# Antibody substitutions against a PH domain-containing protein

The antibody covered a surface of this PH domain-containing protein where a helix lay beside a set of strands, exposing both nonpolar and charged side chains. The structures and binding effects here were computed, and only experiments could confirm them.

Target: MKEVKPKWILVELKRFDQIMLQISMYDPILGEYEIAGTIRVDESDMESRGAWQKAIEAMNQEHSQQTSSRR

Starting antibody Fv: VH: QVQLKESGPGLVAPSQSLSITCTVSGLSISGEFWNWVRQPPGKGLEWLGMILPGDVTFYNSTLKSRLSISKDNSKSQIFLKMNSLQTIDDARYYCVRLDILSRWLDYWGQGTLVTVSA VL: QAVVTQESALTTSPGETVTLTCRSSTGAVTTSNGANWVQEKPDHLFTGLIGATSNRVPGVPARFSGSLIGDKAALTITGAQTEDEAIYFCALFYSNQWVFGGGTKLTVL

A model of the two together, with the target as the first chain:
Amino acid sequence: MKEVKPKWILVELKRFDQIMLQISMYDPILGEYEIAGTIRVDESDMESRGAWQKAIEAMNQEHSQQTSSRR
Amino acid sequence: QVQLKESGPGLVAPSQSLSITCTVSGLSISGEFWNWVRQPPGKGLEWLGMILPGDVTFYNSTLKSRLSISKDNSKSQIFLKMNSLQTIDDARYYCVRLDILSRWLDYWGQGTLVTVSA
Amino acid sequence: QAVVTQESALTTSPGETVTLTCRSSTGAVTTSNGANWVQEKPDHLFTGLIGATSNRVPGVPARFSGSLIGDKAALTITGAQTEDEAIYFCALFYSNQWVFGGGTKLTVL
Repeated sequence: MKEVKPKWILVELKRFDQIMLQISMYDPILGEYEIAGTIRVDESDMESRGAWQKAIEAMNQEHSQQTSSRR
Repeated sequence: QVQLKESGPGLVAPSQSLSITCTVSGLSISGEFWNWVRQPPGKGLEWLGMILPGDVTFYNSTLKSRLSISKDNSKSQIFLKMNSLQTIDDARYYCVRLDILSRWLDYWGQGTLVTVSA
Repeated sequence: QAVVTQESALTTSPGETVTLTCRSSTGAVTTSNGANWVQEKPDHLFTGLIGATSNRVPGVPARFSGSLIGDKAALTITGAQTEDEAIYFCALFYSNQWVFGGGTKLTVL
């Protein structure tokens, strides 16, 4: 089963007592994700981490709707 | 060509609420990050907050209890509401686009002046 | 809360190179702070110049460059021109918030 690559992903990297949230965008020509932004949050800040994940999901939903409406 | 235009009340009585509308043309607002920034007379810039896709919001922590940012993607409008205004809130208020890919605060509106006057 | 500090004023001459700096009270400025540089001209005309530390906004003249120098973000104008006389703000990103510096008034004489 082949999964569709989302345009945007959020990768969490732990750095001491902080989490680095990396926002990456898929480049279909290179077949790779490229870092578009990085956000530092405290490891205990679950609200911020959840908020960024929600934003990423909405960005992917926007992209999918735009591509499907062009026919 | 992308353009941002703020529209606000001009004068607001103390303790009342401020509502400002940013109207965007030349760009869909739904996939972008939108910021509110203010400049008190003769002073520097103060970031107020931003709204992201999915209506995710972040606010200046010192002002958060008084702020609400929202948007209407179908109208290409971003809204700022601020409660309990005092004279310290006198400023020109701007909407600003953040391009997530390059992380630019690149498009600025002309700003709308708000004066809090008894 | 973080405080972002800039030179209050700098003077240069046409053709000279000038560097504006942007310091954080929380420590060294890194690429994760996404340093932005914004120009203010009369009458309240704001234009983005640089984002993500060094990424020039399309249409901004090549004489503007952004970098990290030591613990600070920097805006360098190589070969300043009279129209570059303006106020320059930097902004740094912390804890889901943008924090602006106080602005540098650049005079070109």

Numbering ran sequentially along each chain. Every candidate was made from, and compared with, the best design so far, called the working design.

## Heavy-chain F58I + light-chain S95N + N96S

The modelled interaction got much weaker. Heavy-chain I58 kept target W52 but lost A51, and light-chain S96 kept a hydrogen bond to W52 but lost the one to S48. Light-chain N95 reached target R40, V41 and D42, apparently without compensating. The starting design stayed.

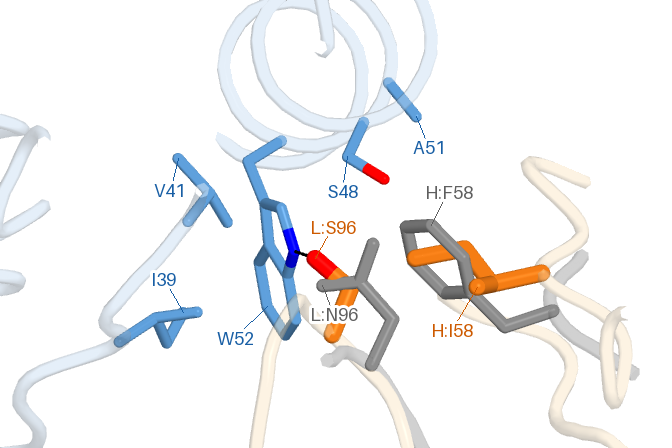
Light-chain N96S and heavy-chain F58I near target S48, A51 and W52, with old side chains gray, new ones orange and target residues blue. Each close-up shows one of several predicted models, with close polar atoms joined by dashes; some don't hold up in repeat predictions, and the text doesn't count them.

## Light-chain S32D

This substitution was predicted to be beneficial. Serine had only grazed target T38 and R40; aspartate rested against both and formed a salt bridge with R40. Pairing opposite charges probably explained the gain, and this became the working design.

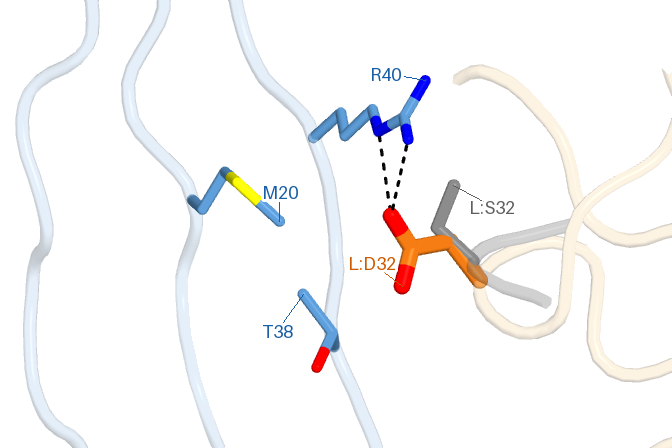
Light-chain S32D beside target T38 and R40.

## Heavy-chain M50I + P53M + light-chain N96F

The predicted effect was strongly negative, though the candidate could not be reliably placed on the target. Heavy-chain M50 and P53 had lain against the helix, and light-chain N96 had supplied hydrogen bonds that phenylalanine's side chain cannot make. The cause remained uncertain, and the set was dropped.

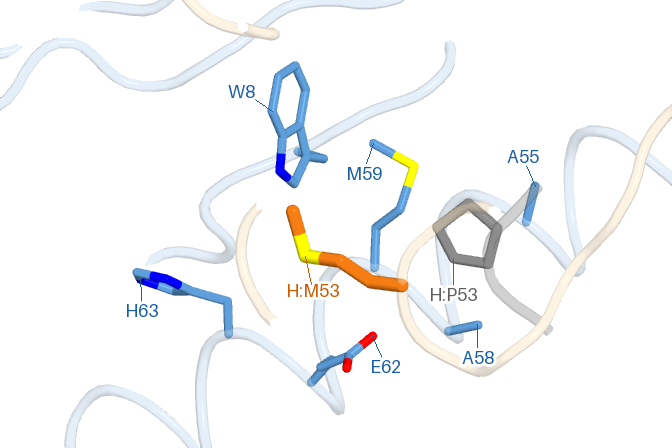
Heavy-chain P53M near target A58 and M59.

## Heavy-chain I100F + light-chain G34Y + S95K

The modelled interaction got stronger, and all three were kept. Heavy-chain F100 added target I23 to isoleucine's nonpolar partners, W8 and M59. Two previously idle light-chain positions engaged: Y34 hydrogen-bonded to the target's T38 backbone, and K95 formed a salt bridge with D42. Any of these could have contributed.

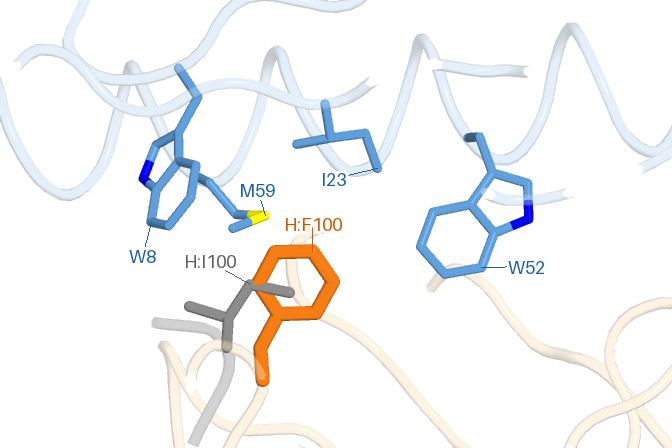
Heavy-chain I100F among target W8, I23 and M59.

## Heavy-chain P53I + V56L + F58I

This combination was predicted to be highly deleterious, although its binding geometry was uncertain. The original residues had covered the target helix from A51 to M59, so reshaping them together may have spoiled the fit. It was discarded.

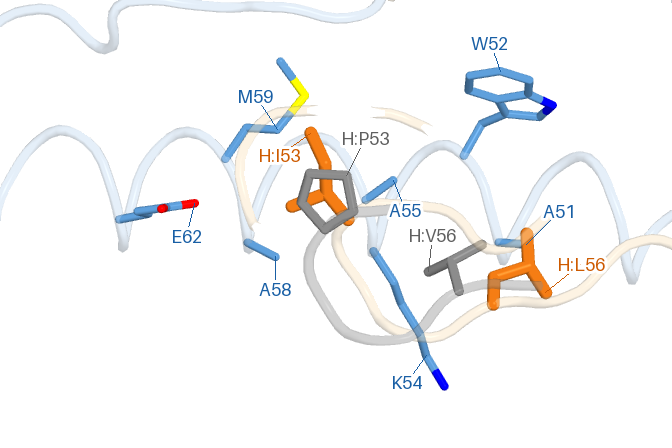
Heavy-chain V56L and P53I along target A51, A55 and M59.

## Heavy-chain V56L

Even alone, this substitution made the modelled interaction much weaker. Valine had touched target A51, K54 and A55; leucine lost A55. Branching farther from the backbone, leucine perhaps fitted poorly over the small alanines. Valine stayed.

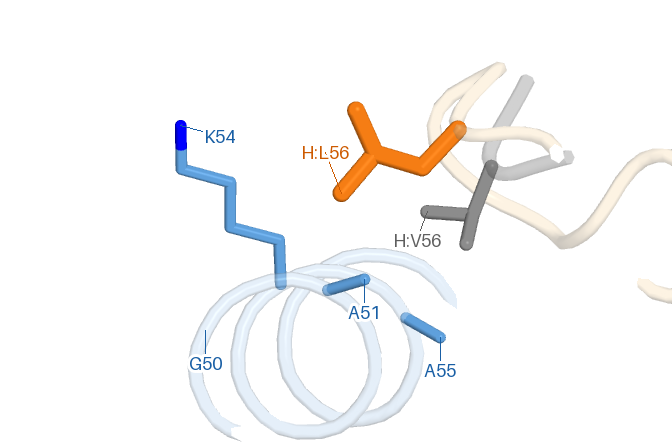
Heavy-chain V56L beside target A51, K54 and A55.

## Heavy-chain V56I

Isoleucine was predicted to be neutral and was not adopted. It branches next to the backbone, as valine does, and preserved the contacts with target A51, K54 and A55. Shape therefore seemed to matter more than size.

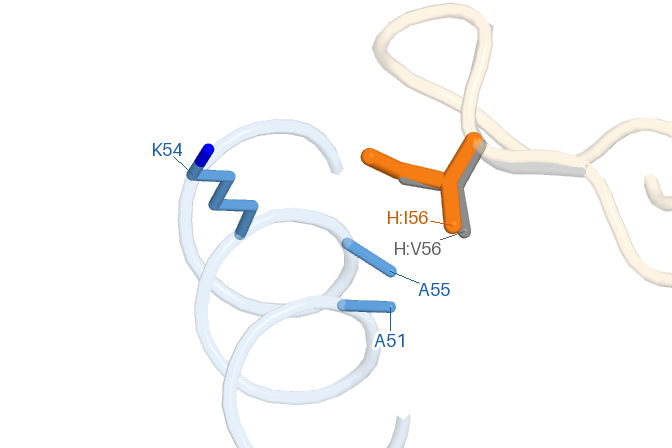
Heavy-chain V56I facing target A51, K54 and A55.

## Heavy-chain L52Y + F100V + L101I

The predicted effect was sharply negative, with no dependable model of the complex. Heavy-chain L52 had met target W52 and A55, while F100 and L101 had covered the patch around target W8. Crowding or lost packing was possible but unproven, and nothing was kept.

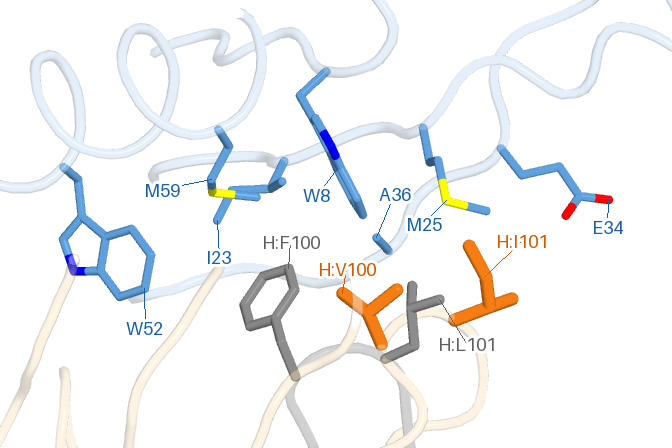
Heavy-chain F100V and L101I near target W8, I23 and M25.

## Heavy-chain S30T

The modelled interaction was essentially unchanged, so serine remained. Threonine traded serine's hydrogen bond to target E62 for simple packing, suggesting that the bond was replaceable.

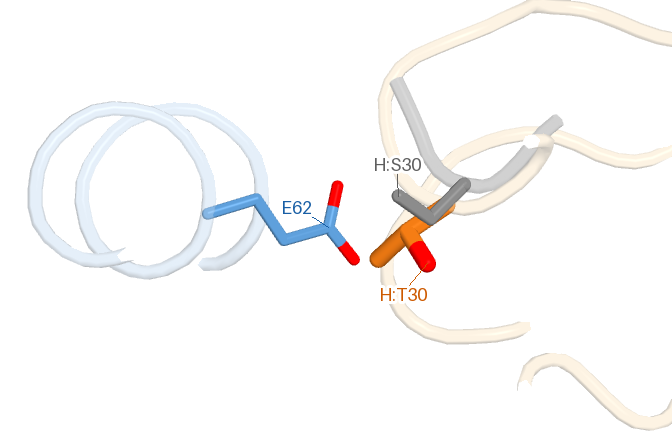
Heavy-chain S30T next to target E62.

## Heavy-chain F100M + light-chain Y34T + K95Y

Together these were predicted to be neutral. Heavy-chain M100 lost target M59, and light-chain T34 lost the T38 backbone bond. Light-chain Y95 gave up the salt bridge but lay against target V41 and hydrogen-bonded to D45 and the D42 backbone. Gains may have offset losses; the working design stood.

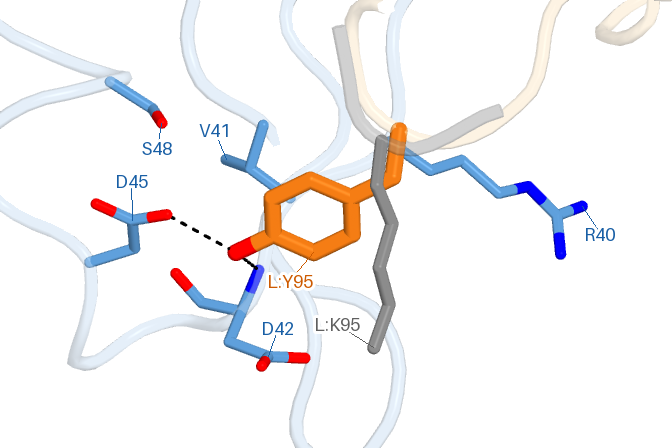
Light-chain K95Y near target V41, D42 and D45.

## Heavy-chain F58L

The predicted effect was negative, and phenylalanine stayed. Leucine held target W52 but lost A51, as isoleucine had earlier. The broad aromatic ring seemed better able to span both.

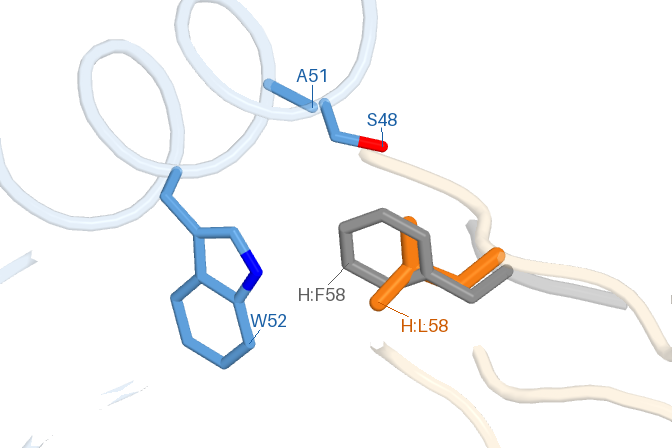
Heavy-chain F58L beside target A51 and W52.

## Heavy-chain F100I + light-chain D32S + N55H

The modelled interaction got weaker, and the candidate was set aside. Heavy-chain I100 no longer reached target I23, and light-chain S32 lost the R40 salt bridge, undoing an earlier gain. Light-chain position 55 made no lasting contact either way, so the reversions were the likelier causes.

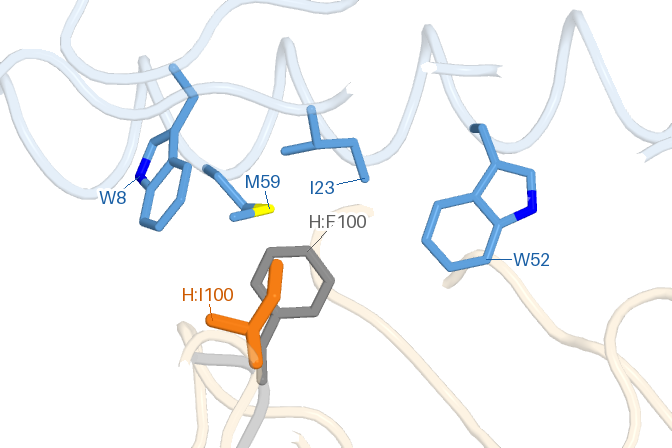
Heavy-chain F100I near target W8, I23 and M59.

## Heavy-chain S30E + L52T + F100L

This set was predicted to be severely deleterious and was rejected. Heavy-chain E30 put a negative charge beside target E62, T52 lost target W52 and only brushed A55, and L100 lost W8 and I23. Repulsion and thinner packing plausibly both played a part.

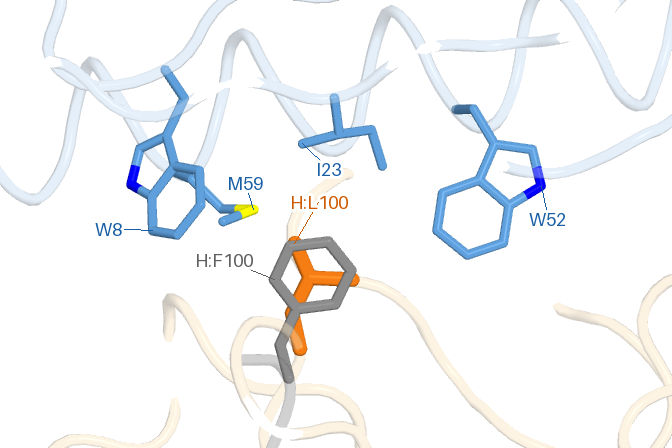
Heavy-chain F100L near target W8, I23 and M59.

## Heavy-chain R103K + light-chain Y34F + N96Q

The predicted effect was positive, and all three were carried forward. Heavy-chain K103 hydrogen-bonded to the target's A36 backbone, which arginine had scarcely reached. Light-chain F34 exchanged its predecessor's backbone bond for packing against target G37 and I39. The longer light-chain Q96 lost the S48 hydrogen bond, kept the one to W52, and rested against both. Their individual shares were unresolved.

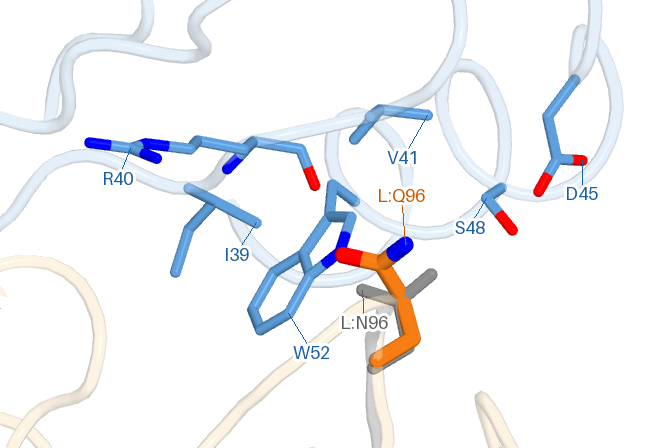
Light-chain N96Q beside target S48 and W52.

## Heavy-chain F58Y

One added hydroxyl made the modelled interaction far weaker. Tyrosine hydrogen-bonded to target S48 but lost A51 and W52, while heavy-chain V56 lost target A55. Accommodating the hydroxyl may have displaced the loop from the helix. Phenylalanine was retained.

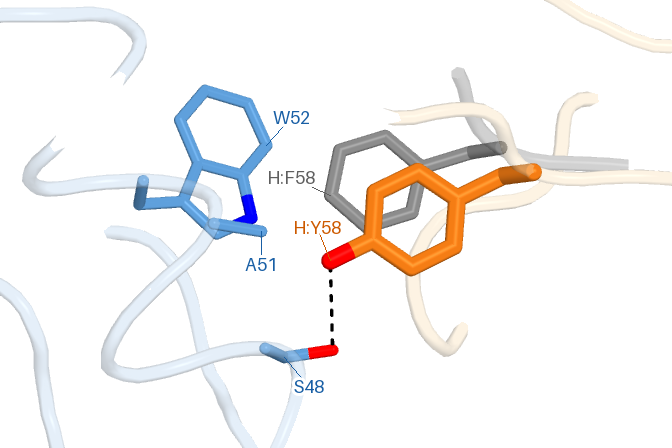
Heavy-chain F58Y near target S48, A51 and W52.

## Heavy-chain G31R + F58L + light-chain D32N

These substitutions were predicted to be strongly deleterious and were not kept. Heavy-chain R31 touched target E62 without forming a salt bridge, and L58 lost S48 and A51. Uncharged light-chain N32 lost the R40 salt bridge, and light-chain K95 lost its bridge to D42. The losses probably accumulated.

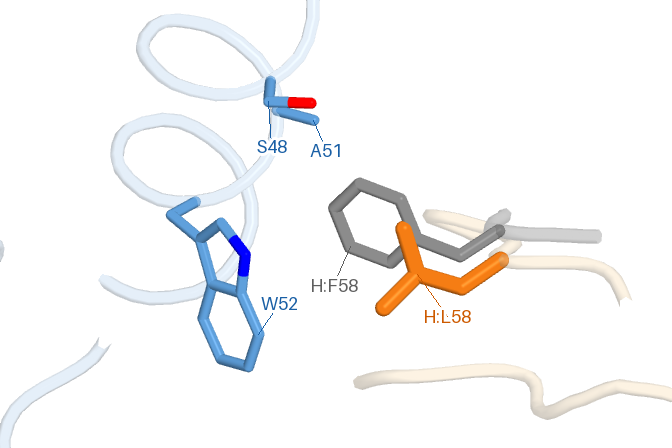
Heavy-chain F58L facing target S48, A51 and W52.

## What the predictions favored

The best design combined heavy-chain I100F + R103K with light-chain S32D + G34F + S95K + N96Q. Its interface was confidently modelled, and it was predicted to bind much more strongly than the start.

Final design: VH: QVQLKESGPGLVAPSQSLSITCTVSGLSISGEFWNWVRQPPGKGLEWLGMILPGDVTFYNSTLKSRLSISKDNSKSQIFLKMNSLQTIDDARYYCVRLDFLSKWLDYWGQGTLVTVSA VL: QAVVTQESALTTSPGETVTLTCRSSTGAVTTDNFANWVQEKPDHLFTGLIGATSNRVPGVPARFSGSLIGDKAALTITGAQTEDEAIYFCALFYKQQWVFGGGTKLTVL

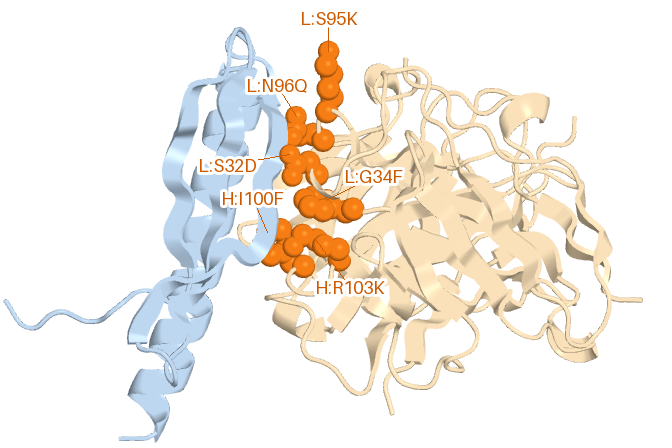
The final complex, with the target pale blue, the binder pale orange and side chains differing from the start as orange spheres.

On the target helix around W52, the predictions favored closely fitted nonpolar side chains: heavy-chain F33, L52, P53 and F58, with valine or isoleucine at 56. Light-chain Q96 added a hydrogen bond there, and heavy-chain F100 linked target M59 to W8 and I23.

Along the strands, they favored complementary charge, most clearly light-chain D32 opposite target R40. Light-chain K95 opposite D42, light-chain F34 against I39 and heavy-chain K103 at the A36 backbone were supported only within combinations.

They argued against leucine at heavy-chain 56, replacing heavy-chain F58 and removing the light-chain D32 charge. Less certainly, they disfavored an acid beside target E62 and smaller side chains at heavy-chain 100. New hydrogen bonds did not reliably repay lost packing on the helix.